# Designing a minibinder against UPF0235 protein Arcve_1935

The starting design is an 80-residue minibinder with two helices joined by a loop. Its target is the UPF0235 protein Arcve_1935 from Archaeoglobales, possibly a single domain of it. All structures and outcomes here are a structural model's predictions, plausible but untested by experiment.

Target sequence: MKIRDAIKAASNGVYISIEVTPNSKQSCVYGYNEWRKSIAVRVKAPPKGGKANAEIVELFSKIFRKKVEIVKGHTSSQKVIFVHSASPQEVESLLVKSLEK

Starting binder: MSEEEFRRLRGELSDRADDLANALEDKFFEKNGIAPIQVLSQEAMAAVMRAFFKENRKEHDALWAEYDRELAELERRYNQ

Structure prediction before any mutation:
């Protein structure tokens, strides 16, 4: 149904599925891809050179105020991040707030 | 072509490129004993990805170059 479908609980945090659009004017969470069950994200960095991944980590670390790492899809627009020390409810709430901005 | 058809075809190109990129990454991680969705420190993952590109730069660059060519052609067809 919802953003929660992009979130998977783990013992020490949560995994979040995201879909990244590079070369944008802003760095932000902007939507939800229901078909892929992924949070839609824009970054300013180009798709090459690893800068997009650094920008993603920075963006989500600021949103969640937690340590964030990319765990899958390092060279793909379809990525999985891990948010340390977070619950699914906490992450969902903060993502909703980010979409309202 | 229609905007709907353009969006569909563009999505198919992106999906194919992402699938190839993910497959290349998965193969490298398996070869190097890194479990799927294994959490590594930022520094450790950076080192892994440097090694990935050292071994796979040619294939990685080729798949994205093909994507770029196909996307440019699709955009040309849509804008005619």
């Amino acid at each position: 149904m919802k953003i929660r479908d992009a979130i998977k609980a783990a013992s020490n945090g949560v995994y979040i599925s995201i879909e990244v659009t590079p070369n944008s004017k802003q760095s932000c969470v902007y939507g939800y891809n229901e078909w892929r069950k992924s949070i839609a994200v824009r970054v300013k960095a180009p798709p090459k050179g690893g800068k997009a991944n650094a920008e993603i980590v920075e963006l989500f670390s600021k949103i969640f105020r937690k340590k964030v790492e990319i765990v899958k899809g390092h060279t793909s627009s379809q990525k999985v991040i891990f948010v340390h020390s977070a619950s699914p409810q906490e992450v969902e709430s903060l993502l909703v707030k980010s979409l309202e901005k | 072509m229609s905007e709907e058809e353009f969006r569909r075809l563009r999505g198919e190109l992106s999906d194919r490129a992402d699938d190839l990129a993910n497959a290349l990454e998965d193969k490298f991680f398996e070869k190097n004993g890194i479990a799927p969705i294994q959490v590594l420190s930022q520094e450790a993952m950076a080192a892994v990805m440097r090694a990935f590109f050292k071994e796979n730069r040619k294939e990685h660059d080729a798949l994205w170059a093909e994507y770029d060519r196909e996307l440019a052609e699709l955009e040309r067809r849509y804008n005619q």

Both binder helices meet the target loop running from Gly73 to Ser77. Helix 1 contributes mostly polar side chains, and helix 2 mostly hydrophobic ones. The binder's connecting loop lies against the target's strands, near Tyr15, Val71 and Phe82.

Each candidate is built from, and compared with, the best design so far, called the reference. Mutated residues always belong to the binder.

## A21V/F29Y

In helix 1, Ala21 grazes target Thr75 and Ser76, while Phe29 rests against target His74. A21V/F29Y: a worse binder, by prediction.

The model cannot place this candidate reliably. A branched valine may crowd the target loop, or the added hydroxyl may sit poorly near it, but the two effects cannot be separated.

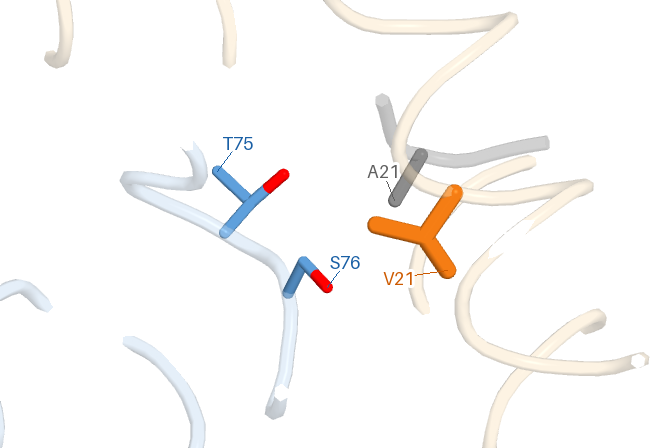
A21V beside target Thr75 and Ser76, with the old side chain gray, the new one orange and target residues blue. Throughout, dashed lines are the polar contacts of just the one model drawn; the text counts only contacts that most of the models share.

## G11R/D18N

Also in helix 1, Gly11 has no lasting target contact, while Asp18 hydrogen-bonds to target Ser76 and Ser77 and touches Gln78. If G11R/D18N is introduced, binding is expected to improve.

Arg11 brushes target Asn33. Asn18 keeps the Ser77 hydrogen bonds and the Gln78 contact, though not the bond to Ser76. A neutral amide may be easier to bury than a carboxylate, and arginine favors a helix more than glycine does, so either could be responsible. This candidate becomes the reference.

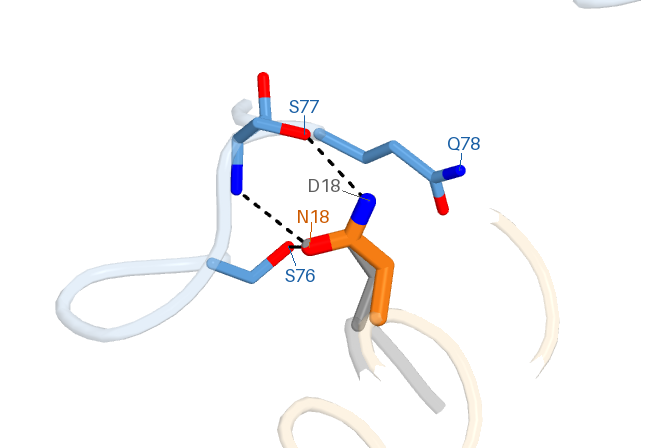
D18N with target Ser76, Ser77 and Gln78.

## F52T

Phe52, in helix 2, lies lightly against target Thr75. Applied to this binder, F52T is predicted to be strongly detrimental to binding.

No dependable binding mode emerges. So light a contact hardly explains the loss; the ring may also support the binder's own fold, and threonine is both smaller and less suited to a helix.

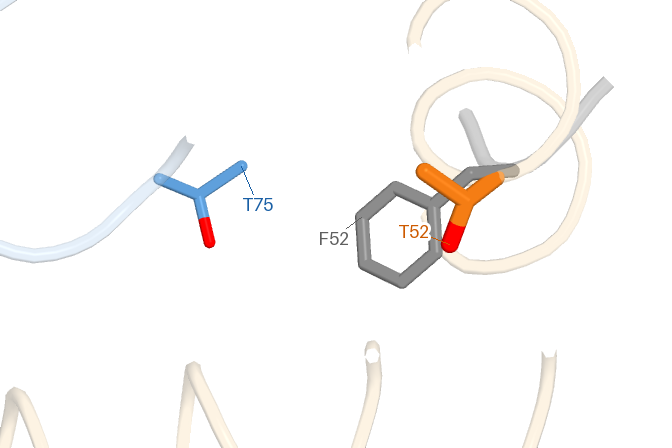
F52T overlaid on the reference pose, with target Thr75.

## E25R/I37V

Glu25, in helix 1, hydrogen-bonds to the target backbone at Gly73, His74 and Thr75. Ile37, in the binder loop, touches target Tyr15, Val71 and Lys72, and its backbone hydrogen-bonds to Tyr15. My read on the prediction for E25R/I37V: probably a large loss in affinity.

The complex becomes uncertain. A carboxylate can accept hydrogen bonds from several backbone NH groups at once, a role arginine cannot fill. Valine also offers less surface than isoleucine, so both mutations may contribute.

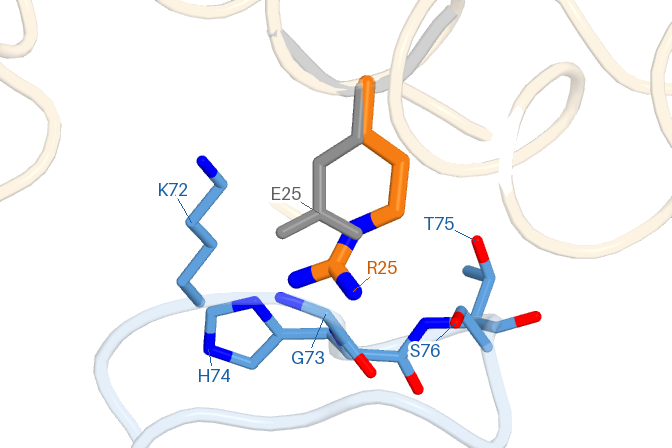
E25R overlaid on the reference pose, with target residues Lys72 through Ser76.

## D26E/F53L

Asp26, in helix 1, forms a salt bridge with target Lys72, and Phe53, in helix 2, contacts target Thr75. D26E/F53L on the binder: predicted binding far down against the reference.

The model finds no convincing placement. Both mutations look conservative, but a longer acid may misalign the salt bridge, and leucine may leave a gap beside Thr75. Neither is tested alone.

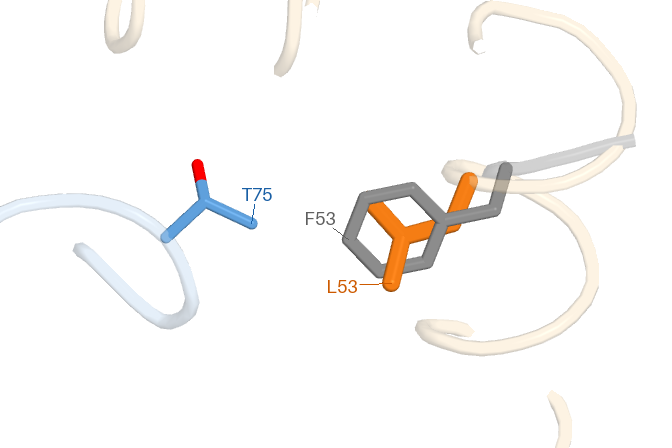
F53L overlaid on the reference pose, with target Thr75.

## N18L

Asn18 hydrogen-bonds to target Ser77, including its backbone, and leans on Gln78. N18L: a worse binder in the model.

Its position on the target is unresolved. Leucine is similar in size but has no side-chain hydrogen bonds to offer. Since aspartate and asparagine both bond here, the site appears to need a polar partner.

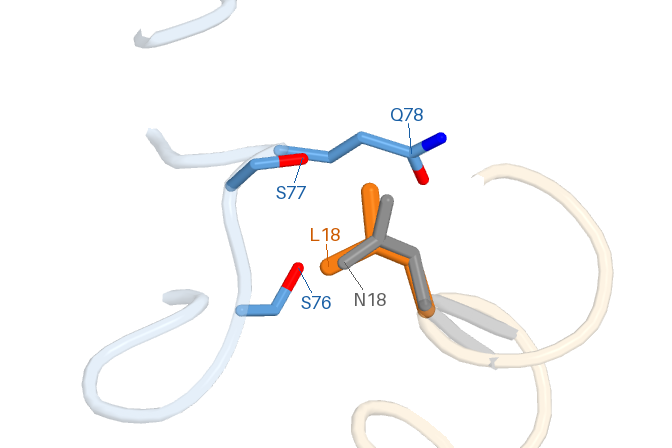
N18L overlaid on the reference pose, with target Ser76, Ser77 and Gln78.

## F29T/V39L

Phe29 covers target His74, while Val39, in the binder loop, sits against target Val71 and Phe82. If F29T/V39L is introduced, predicted binding weakens sharply.

There is no trustworthy complex to inspect. Threonine gives up the aromatic face next to His74, and leucine may be too long for the space valine fills. Either could account for the result.

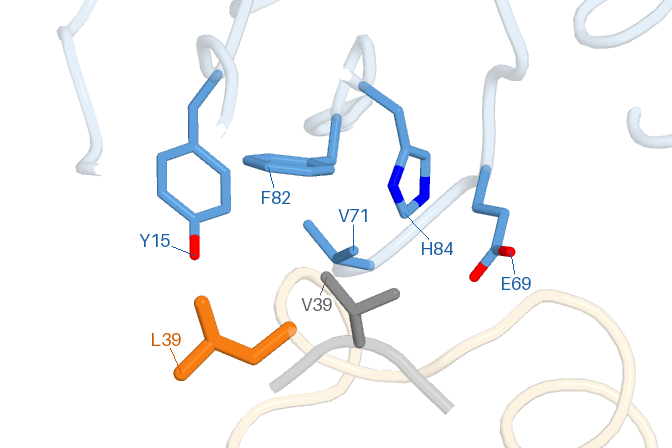
V39L overlaid on the reference pose, with target Tyr15, Glu69, Val71, Phe82 and His84.

## E25R/H60Y

Glu25 holds the backbone of the target loop, and His60, in helix 2, touches target Thr75. E25R/H60Y is predicted to be highly detrimental to binding.

The binder's placement is again unreliable. E25R now appears with two different partners and similar outcomes, which casts suspicion on it without clearing the bulkier Tyr60.

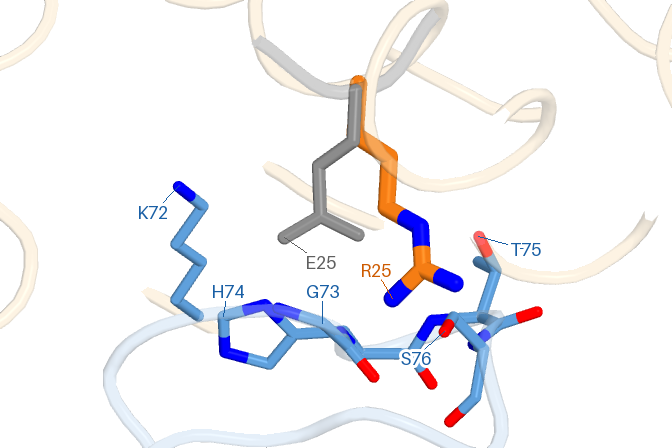
E25R overlaid on the reference pose, with target residues Lys72 through Ser76.

## L40S

Leu40, in the binder loop, makes only glancing contact with target Glu69. My read on L40S: probably a large loss in modelled affinity.

The model settles on no clear arrangement, and target contacts do not explain why. Leucine may instead brace the binder's loop, which a small polar serine would do poorly.

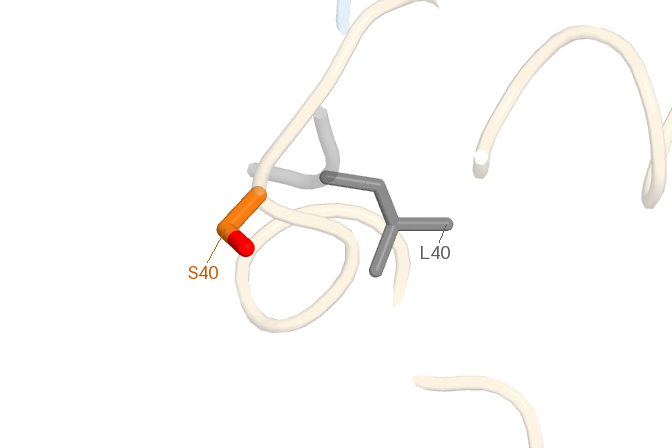
L40S overlaid on the reference pose, with no target residue close enough to draw.

## L40F

The same Leu40, at the fringe of target Glu69, now becomes aromatic. L40F on the binder: predicted binding down against the reference.

The pose is uncertain here too, although the loss is smaller than with serine. Together, the two results suggest that both hydrophobicity and leucine's particular shape matter.

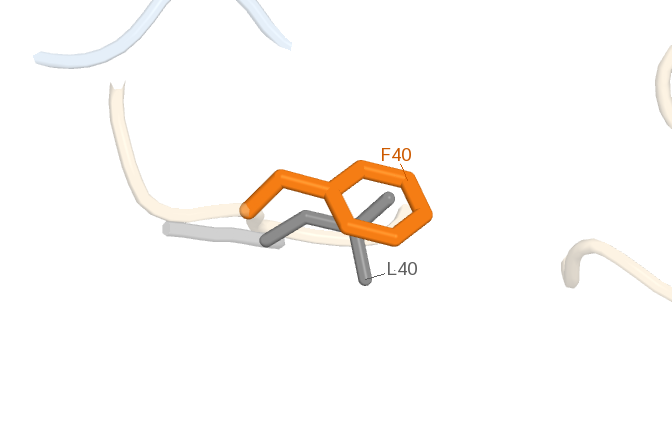
L40F, with no target residue close enough to draw.

## E25N

Glu25, with its hydrogen bonds to target Gly73, His74 and Thr75, now changes alone. E25N: a much worse binder, as computed.

No reliable complex forms in the model, so altering this position is enough to disrupt it. Asparagine is shorter and neutral, and arginine is longer and positive. The target loop seems to favor glutamate's combination of reach and negative charge.

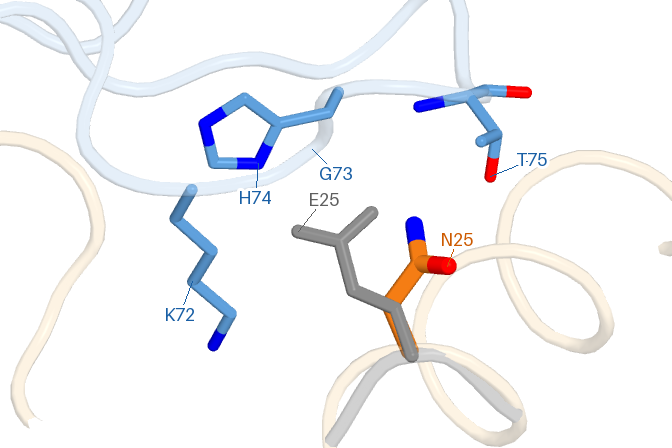
E25N overlaid on the reference pose, with target residues Lys72 through Thr75.

## I37Y

Ile37 lies among target Tyr15, Val71 and Lys72, with a backbone hydrogen bond to Tyr15. If I37Y is introduced, binding is predicted to improve greatly.

Tyr37 retains that bond and the Tyr15 and Lys72 contacts, and reaches target Val80, while the Val71 contact drops away in this model. The broad ring probably covers the strand surface more fully than a small branched side chain. This candidate becomes the reference.

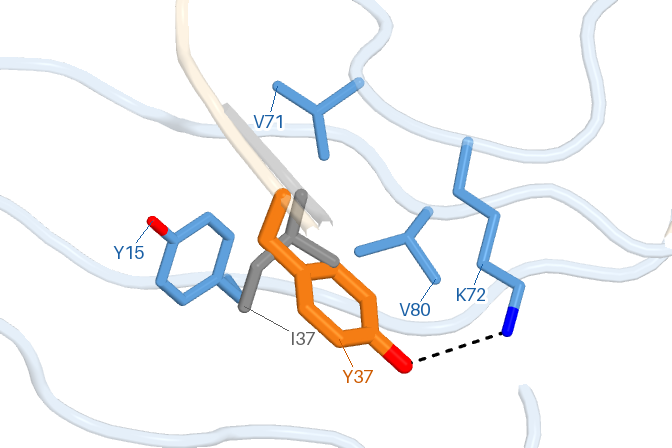
I37Y with target Tyr15, Val71, Lys72 and Val80.

## N22H

Asn22, in helix 1, hydrogen-bonds to target Ser76 and the backbone of target Gln78. Applied to this binder, N22H is predicted to benefit binding.

His22 preserves both bonds and adds contact with target Lys72 and Gln78. Nearby, binder Asn18 trades close packing with Ser76 for hydrogen bonds to Ser76 and the Gln78 backbone, and binder Arg11 settles against target Trp35. The imidazole likely helps by adding surface while remaining polar. This candidate is the new reference.

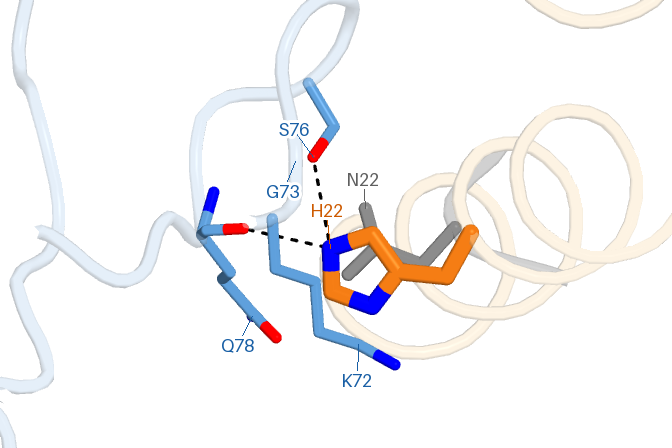
N22H with target Lys72, Gly73, Ser76 and Gln78.

## R11L/Y37F

Arg11 rests on target Trp35. Tyr37 makes its backbone bond to target Tyr15 and, in the current reference, touches Tyr15, Val71, Lys72 and Val80. My read on R11L/Y37F: probably a loss in predicted affinity.

Leu11 leaves Trp35, although its backbone hydrogen-bonds to target Arg36. Phe37 keeps the ring contacts but loses the backbone bond. Arginine often pairs well with tryptophan, and the loop may shift without the tyrosine hydroxyl, so either mutation could be the cause.

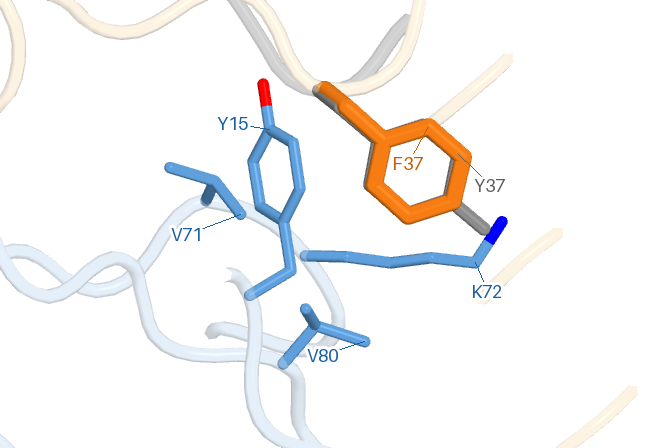
Y37F with target Tyr15, Val71, Lys72 and Val80.

## Q42H/H60F

In helix 2, Gln42 skims target Val57, Val68 and Glu69, and His60 contacts target Thr75. Q42H/H60F on the binder: predicted binding far below the reference.

His42 touches Val57 and gains a hydrogen bond to Glu69, while Phe60 still meets Thr75. However, binder Trp64 loses its hydrogen bond to the Thr75 backbone. The larger ring at position 60 may disturb that neighbor, though the pairing prevents a firm assignment.

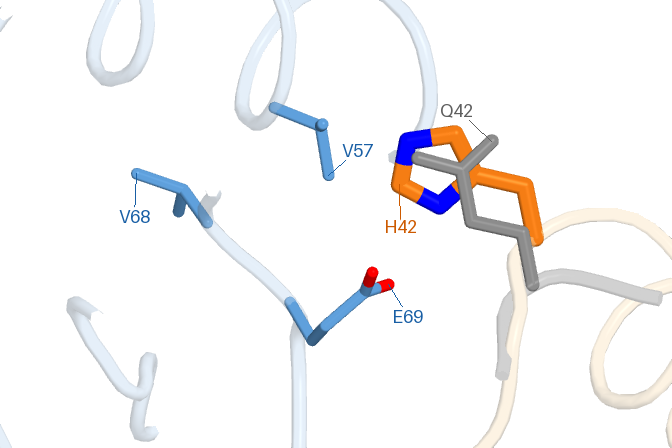
Q42H with target Val57, Val68 and Glu69.

## Q38E

Gln38, in the binder loop, only just reaches target Val71. Q38E: no appreciable change in predicted binding.

Glu38 makes the same faint contact. The side chain probably faces mostly solvent, where a charge costs little. The reference stays as it is.

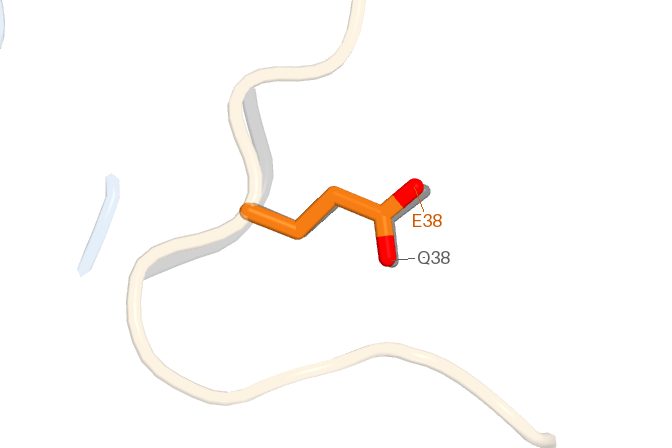
Q38E, with no target residue close enough to draw.

## The final design

The best design carries G11R/D18N/N22H/I37Y. It is predicted to bind far better than the start, and its interface is modelled with confidence.

Final binder: MSEEEFRRLRRELSDRANDLAHALEDKFFEKNGIAPYQVLSQEAMAAVMRAFFKENRKEHDALWAEYDRELAELERRYNQ

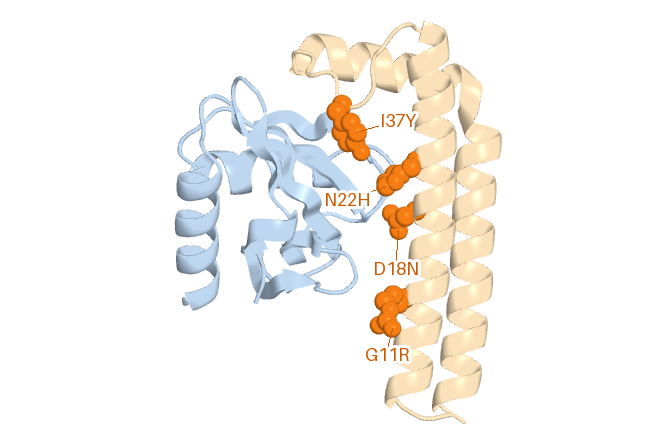
The final complex, with the target pale blue, the binder pale orange and side chains that differ from the start as orange spheres.

## What this target wants from a binder

The predictions favor a close polar fit to the target stretch from Gly73 to Gln78. On the binder, that means glutamate at 25 to engage the backbone, a small hydrogen-bonding residue such as asparagine at 18, and histidine at 22. Binder Asp15 and Asp26 add salt bridges to target Arg36 and Lys72, while binder Arg11 meets target Trp35.

Larger side chains surround this center. Binder Phe29, Met45 and Met49 enclose target His74, and binder Phe52, Phe53, His60 and Trp64 gather around target Thr75. Against the target's strands, the model favors tyrosine at binder position 37, with Val39 alongside and Leu40 probably supporting the loop.

The predictions argue against replacing binder Glu25, putting leucine at 18, shrinking Phe52, or exchanging Leu40 for serine or phenylalanine. Mutations at 21, 26, 29, 39, 42, 53 and 60 fare poorly only in pairs, so their individual effects remain open. Position 38 tolerates a negative charge, with no predicted gain.